Client: What surface does the binder cover? The target is a CZB domain-containing protein from Gammaproteobacteria: MQHVIYNAATASFLNTTKLDHAVWKSSVYQLIEKPQHNHSVNSHTECRLGQWYFKGFGAENYQHLSNFKALDAPHKAVHEAGKAALNARQKGNLPEMVKQLHSMEDASMRVVHCIDNLMRDVYRA

The starting binder is a nanobody: QVQLVESGGGLVQAGGSLRLSCAASGFTFDSYFLYWYRQAPGKEREWVAAIDLQTGSTEYADSVKGRFTISRDNAKNTVYLQMNSLKPEDTAVYYCYVPGSRGYWGQGTQVTVSA

Modelled complex:
Amino acid sequence: MQHVIYNAATASFLNTTKLDHAVWKSSVYQLIEKPQHNHSVNSHTECRLGQWYFKGFGAENYQHLSNFKALDAPHKAVHEAGKAALNARQKGNLPEMVKQLHSMEDASMRVVHCIDNLMRDVYRA
Amino acid sequence: QVQLVESGGGLVQAGGSLRLSCAASGFTFDSYFLYWYRQAPGKEREWVAAIDLQTGSTEYADSVKGRFTISRDNAKNTVYLQMNSLKPEDTAVYYCYVPGSRGYWGQGTQVTVSA
């Protein structure tokens, strides 16, 4: 009973983190448009998914799943590429900024695929 | 209703050229970026090229660098991908993508390069 409740709640949580991720990317593009803006974006360990993954319920209950393990690398890549794009913008290195934005988008597609696969695993557990 | 419509695909022999178009409706290309992606049968969608529409900065995948060129016509609200020296491995469905909260993808246009 409790295991089924936690798995259903986990799947719902993971689904909402796809929206958080989309909003996070939009913030990167907004900060590029306004280069004087002093707001930063969070790291992959600071967002809700990161907290769940490293310190929360996910770390305690799902570390054995291959799709859980597979999530960290692309998730980190999204946040690092977005931050690197903002740094490149600040330095006026526009070719590097575009390269980092493309890397962020490619990693983001992998994160969504990993989240979807993990949601399926959690529903079956 | 925001839409992106790709056109200009077709069948061409290796060494040939095509020019793809990405036309926007429901908004103007005052967004920051437009990306071209492609997807060959049985493969993952891969990035091909990008343009920063504010600055004109471009970047290309290594596999197409020197052969493909992005350009734009703001009066027609259209971005182009000029593809020269086409190879059979360029065969794919080509998509344009404008990022945002959801992002907007076109429906794709088929490019087939015969040997």
């Amino acid at each position: 009973m409790q295991h089924v409740i936690y798995n259903a709640a986990t799947a719902s949580f993971l689904n909402t983190t796809k929206l958080d991720h989309a909003v996070w990317k939009s913030s990167v593009y907004q900060l590029i448009e306004k280069p004087q803006h002093n707001h930063s974006v969070n790291s992959h360990t600071e967002c809700r998914l990161g907290q769940w993954y490293f310190k929360g319920f996910g770390a305690e209950n799902y570390q054995h799943l291959s799709n859980f393990k597979a999530l960290d690398a692309p998730h980190k890549a999204v946040h690092e590429a977005g931050k690197a794009a903002l740094n490149a913008r600040q330095k006026g290195n526009l070719p590097e900024m575009v390269k980092q934005l493309h890397s962020m988008e490619d990693a983001s597609m992998r994160v969504v695929h990993c989240i979807d696969n993990l949601m399926r695993d959690v529903y079956r557990a | 209703q925001v839409q992106l419509v790709e056109s200009g695909g077709g069948l061409v022999q290796a060494g040939g050229s095509l020019r793809l178009s990405c036309a926007a409706s429901g908004f103007t290309f005052d967004s920051y970026f437009l990306y071209w992606y492609r997807q060959a049968p049985g493969k993952e969608r891969e990035w091909v090229a990008a343009i920063d529409l504010q600055t004109g900065s471009t970047e290309y995948a290594d596999s197409v660098k020197g052969r493909f060129t992005i350009s734009r016509d703001n009066a027609k609200n259209t971005v182009y991908l000029q593809m020269n020296s086409l190879k059979p491995e360029d065969t794919a469905v080509y998509y344009c993508y404008v990022p945002g909260s959801r992002g907007y993808w076109g429906q794709g246009t088929q490019v087939t390069v015969s040997a």

Consultant: It covers a helical face, where the target's Tyr29, Ile32, Met97, Val98 and Leu101 form a largely hydrophobic patch near acidic Glu33, Glu105 and Asp106. Numbering is sequential along each chain, not by an antibody scheme. Every structure and outcome here is predicted, with no binding measured.

Client: Each trial edits the parent, the best design so far. Is F33W, in CDR1, favourable for binding?

Consultant: Unfavourable, as predicted. The binder's Phe33 rests against the target's Tyr29, Ile32, Met97 and Leu101. With tryptophan, the binder has no reliable placement. The larger ring may crowd the patch.

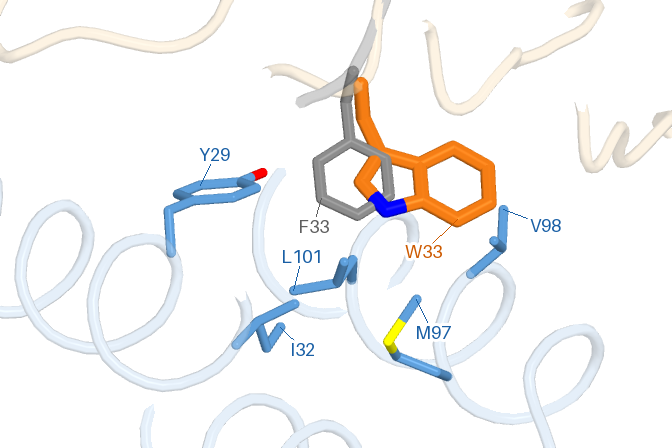
F33W overlaid on the parent's pose near target Tyr29, Ile32, Met97 and Leu101, with the old side chain gray, the new orange and target residues blue. Dashes in these pictures mark polar contacts in a single prediction; the text follows the consensus of the predictions, so the two can differ.

Client: After F33Y, does the binder attach better?

Consultant: No, it is predicted to attach far less well, and its position is again uncertain. Tyrosine adds only a hydroxyl, but burying that polar group in a hydrophobic patch could be costly.

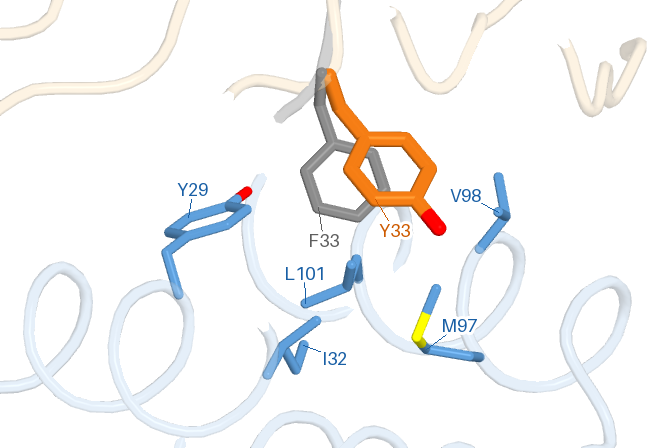
F33Y overlaid on the parent's pose near target Tyr29, Ile32, Met97 and Leu101.

Client: In which direction does Y97K+G100N, in CDR3, push binding?

Consultant: Sharply downward, in the prediction. The binder's Tyr97 lies against the target's Glu105 and hydrogen-bonds to it, while Gly100 grazes target Ser26. Lysine could in principle pair with glutamate, but no dependable complex emerges. Either edit could be responsible.

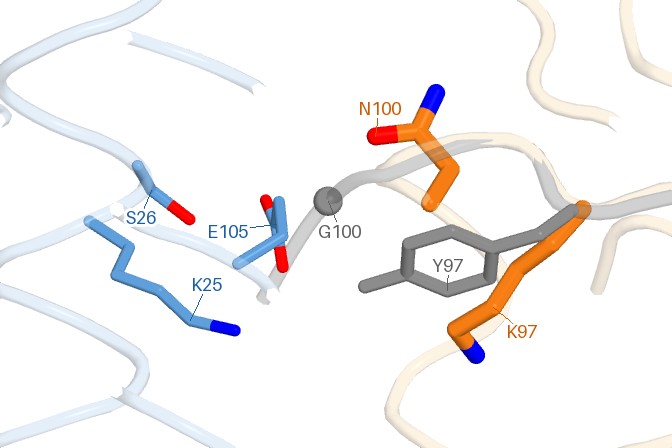
Y97K+G100N overlaid on the parent's pose near target Lys25, Ser26 and Glu105.

Client: Does Y97I+S101N improve or worsen binding?

Consultant: It greatly worsens predicted binding, leaving no trustworthy pose. Isoleucine cannot make Tyr97's hydrogen bond, and the binder's Ser101 only brushes target Ala22 and Ser26. Losing the tyrosine is the common suspect in these paired edits, though neither isolates it.

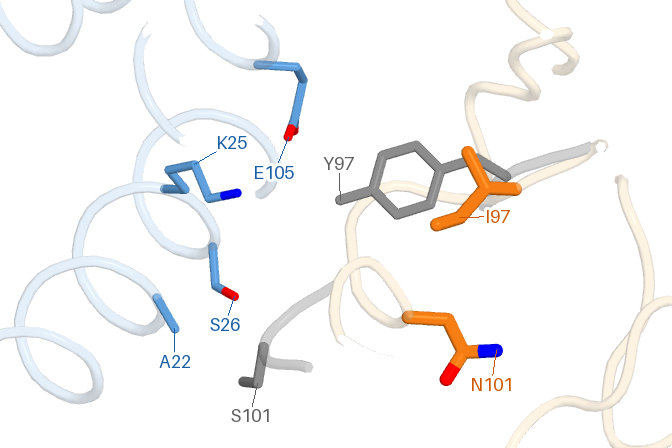
Y97I+S101N overlaid on the parent's pose near target Ala22, Lys25, Ser26 and Glu105.

Client: Is the Y35L variant a poorer binder than the parent?

Consultant: Yes, it is expected to be much poorer. Tyr35 in CDR1 hydrogen-bonds to the target's Tyr29 and leans on His102 and Glu105. Leucine has neither ring nor hydroxyl, which may be why the binder finds no convincing placement.

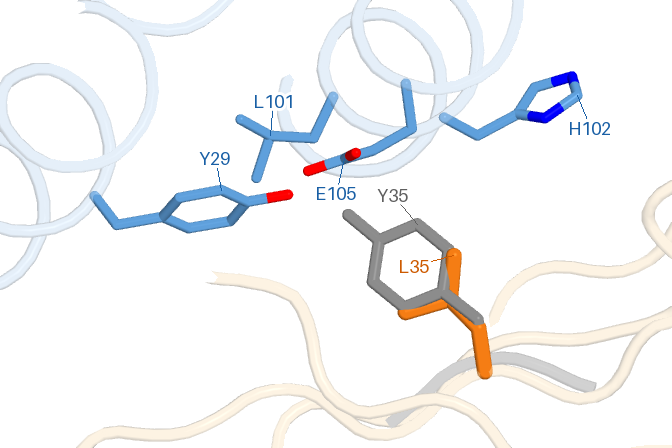
Y35L overlaid on the parent's pose near target Tyr29, His102 and Glu105.

Client: Does S57W, in CDR2, strengthen, weaken or preserve binding?

Consultant: Strengthens, by this estimate, so it carries forward. Serine scarcely reaches the target's Leu94, whereas tryptophan covers Leu94 and Pro95, plausibly shielding them from water. A salt bridge also appears elsewhere, between the binder's framework Glu44 and target Arg110.

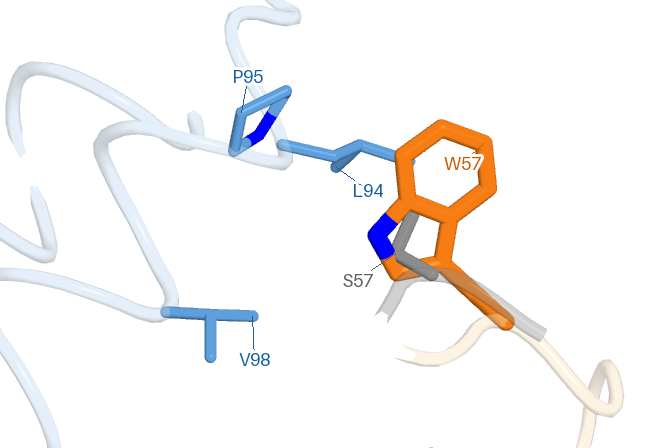
S57W beside target Leu94, Pro95 and Val98.

Client: Is Y32K+S101Y favourable or unfavourable?

Consultant: Favourable in the prediction, and both edits join the parent. In CDR1, Lys32 gives up the tyrosine's contact with target Glu33 and finds no steady partner. In CDR3, Tyr101 reaches target Leu19 and Val23, nonpolar surface that serine misses. That packing is an appealing explanation, but the edits' effects cannot be separated.

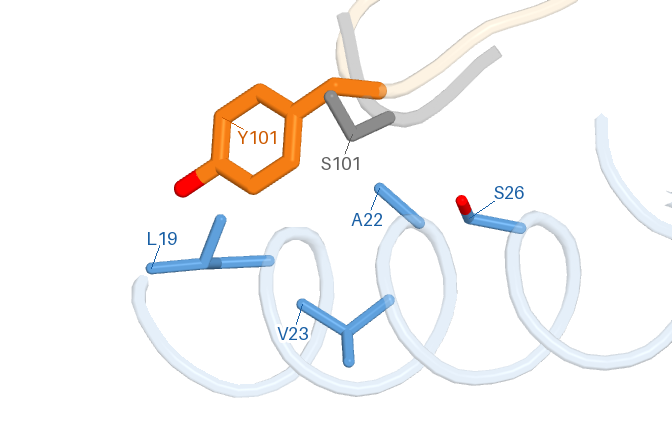
S101Y beside target Leu19, Ala22, Val23 and Ser26.

Client: With the reversal W57S, does the binder attach better?

Consultant: No, it is modelled as attaching less well. Packing over the target's Leu94 and Pro95 shrinks to a glancing touch on Leu94, supporting the value of hydrophobic bulk here.

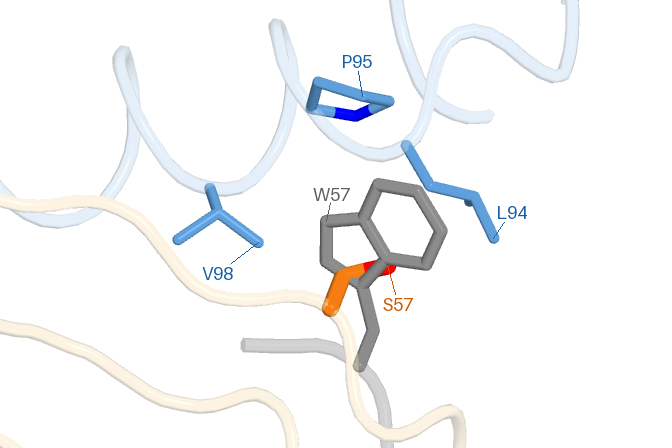
W57S beside target Leu94, Pro95 and Val98.

Client: Which way does D52Q+E59S, in CDR2, push binding?

Consultant: Downward, as computed. Gln52, like the aspartate, hardly meets the target's Met97. The binder's Glu59 lies along target Pro95 and Val98, while serine keeps only Val98. The shorter reach may matter, though Gln52 could contribute too.

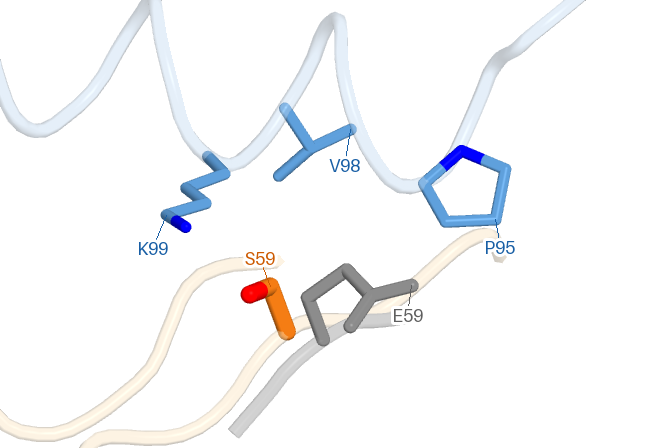
E59S beside target Pro95, Val98 and Lys99.

Client: Does F33L improve or worsen binding?

Consultant: The prediction is that it worsens it. Leucine keeps the target's Tyr29 but loses Ile32, Met97 and Leu101. Being hydrophobic seems insufficient without the ring's breadth.

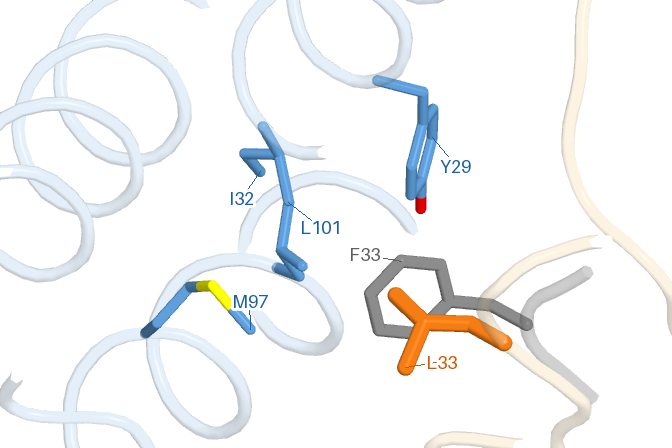
F33L beside target Tyr29, Ile32, Met97 and Leu101.

Client: On the current parent, does F33Y give a poorer binder?

Consultant: Yes, a poorer one by prediction. This time it has a pose, retaining the target's Tyr29, Met97 and Leu101 but losing Ile32. The hydroxyl may shift the ring from its best fit.

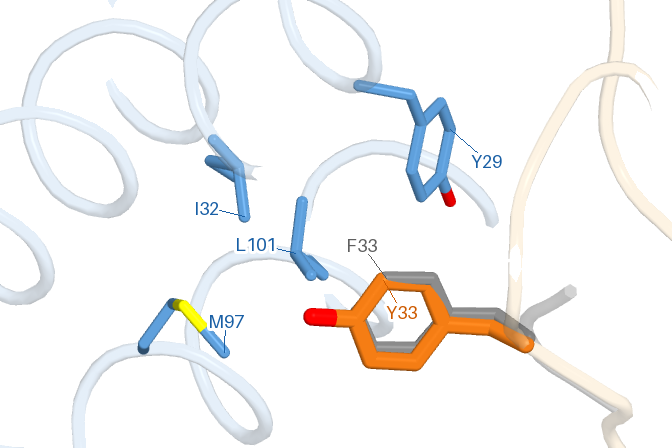
F33Y beside target Tyr29, Ile32, Met97 and Leu101.

Client: What is your estimate for Y35F?

Consultant: It weakens binding, by this estimate. Phenylalanine sits against the target's Leu101, His102 and Glu105 but cannot hydrogen-bond to Tyr29. Since only the hydroxyl is removed, that bond appears to matter more than the extra packing.

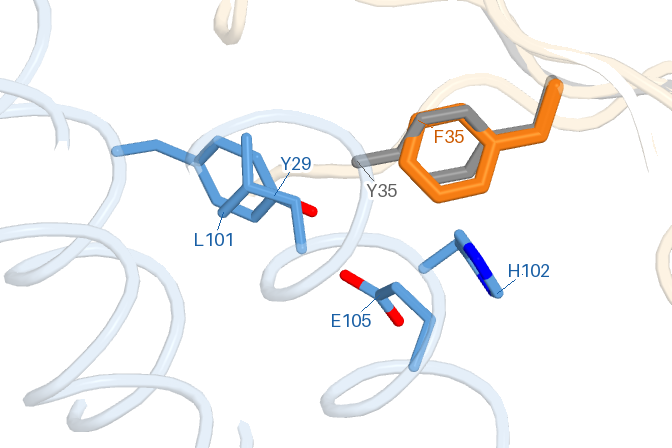
Y35F beside target Tyr29, Leu101, His102 and Glu105.

Client: Is W57L favourable for binding?

Consultant: It looks neutral in the prediction, so Trp57 stays. Leucine keeps the target's Leu94 and trades Pro95 for Val98. This site apparently wants hydrophobic coverage without requiring a ring.

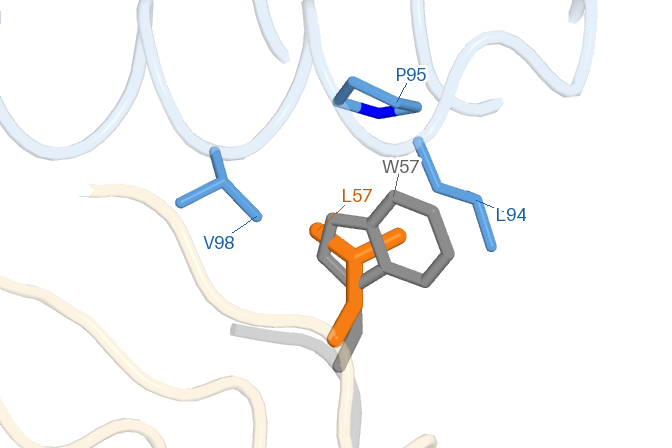
W57L beside target Leu94, Pro95 and Val98.

Client: Does the binder attach better after P99G, in CDR3?

Consultant: No, it is expected to attach less well. Proline presses on the target's Tyr29, while glycine only skims Tyr29 and Glu105. Besides losing that packing, the loop may become more flexible.

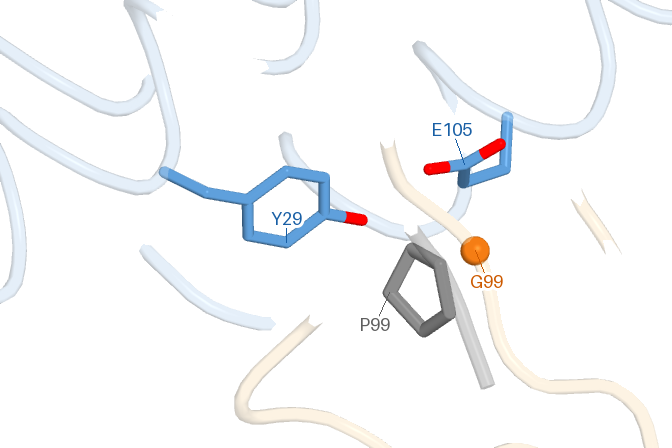
P99G beside target Tyr29 and Glu105.

Client: In which direction does D52W push binding?

Consultant: Upward, as modelled, and this becomes the parent. Aspartate just grazes the target's Met97. Tryptophan spreads across Ile32, Glu33, Arg89, Leu94 and Met97 and hydrogen-bonds to Glu33. Its broad ring and NH donor seem well suited to this mix of nonpolar and charged neighbours.

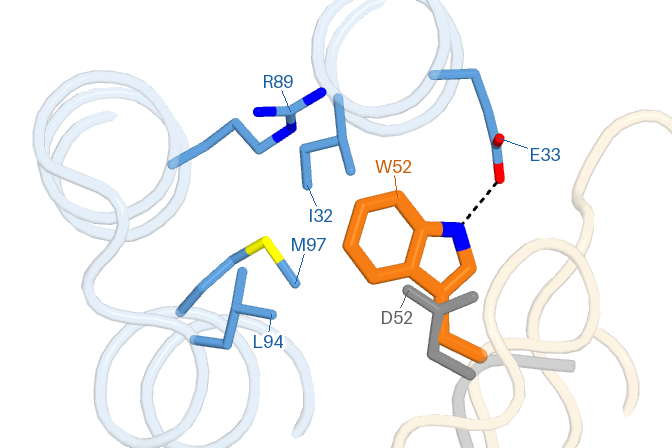
D52W beside target Ile32, Glu33, Arg89, Leu94 and Met97.

Client: Does S31I+W52R improve or worsen binding?

Consultant: It worsens predicted binding greatly. Position 31 in CDR1 has no lasting target contact with either residue. Arg52 forms a salt bridge with target Glu33, but loses the tryptophan's packing and approaches the like-charged target Arg89. That trade is the likelier cause, although an effect of Ile31 cannot be excluded.

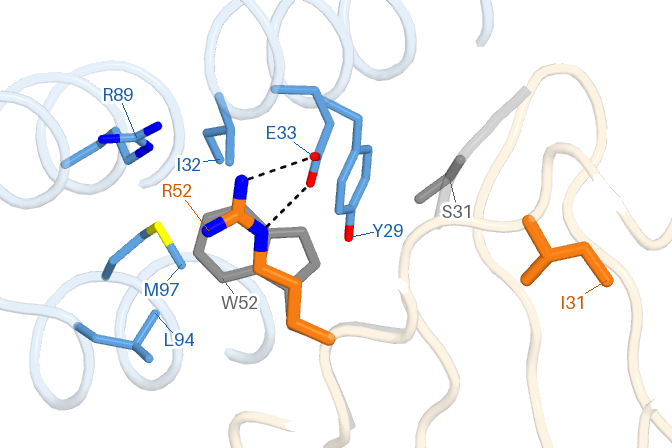
S31I+W52R near target Ile32, Glu33, Arg89, Leu94 and Met97.

Client: Is the A50G variant, in CDR2, a poorer binder than the parent?

Consultant: Yes, it is computed to be poorer. Alanine's faint contact with target Val98 disappears. The binder's Tyr35 also loses packing against target Glu105, and Trp52 against Glu33, although Tyr101 gains target Ala22. The methyl group may help hold neighbouring side chains in place.

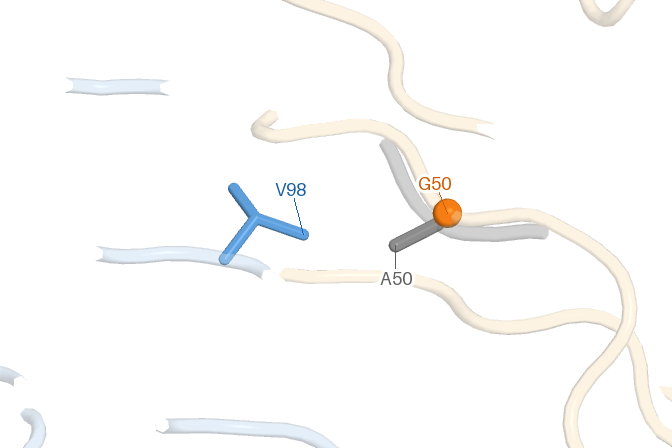
A50G beside target Val98.

Client: Which design is best overall?

Consultant: The one carrying Y32K+D52W+S57W+S101Y: QVQLVESGGGLVQAGGSLRLSCAASGFTFDSKFLYWYRQAPGKEREWVAAIWLQTGWTEYADSVKGRFTISRDNAKNTVYLQMNSLKPEDTAVYYCYVPGYRGYWGQGTQVTVSA

It is predicted to bind far better than the start, with a confidently modelled interface. In this complex, the binder's Lys32 does rest against target Glu33, and Tyr101 retains target Val23.

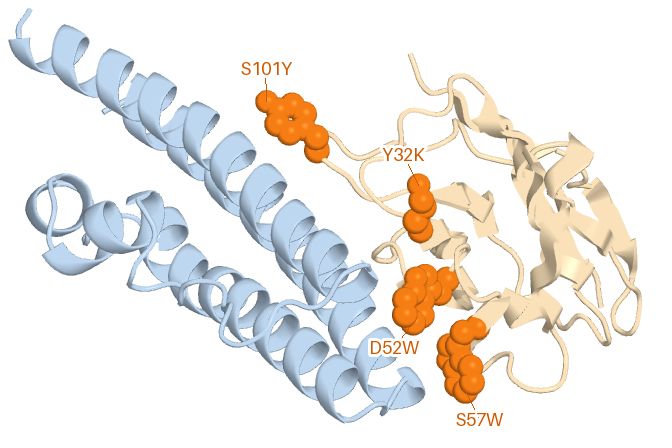
The final complex, with the target pale blue, the binder pale orange and side chains that differ from the start as orange spheres.

Client: So what does this target want from a binder?

Consultant: The predictions favour keeping Phe33 on the target's hydrophobic patch, Tyr35 with its hydroxyl bonded to target Tyr29, and Pro99 against that same tyrosine. Around this core, they favour tryptophan at binder position 52, a sizeable hydrophobic side chain at 57, and alanine over glycine at 50.

Support for the binder's Tyr97, Glu59, Lys32 and Tyr101 comes only from paired edits. Its framework Tyr37, Trp47 and Trp105 also contact the target, at Asp106, His102 and Met109, but are untested.

The predictions argue against resizing or hydroxylating the binder's Phe33, removing Tyr35's hydroxyl, and putting serine at 57 or glycine at 99. More tentatively, they discourage giving up an aromatic contact for a charge that merely looks complementary, especially with a like charge nearby.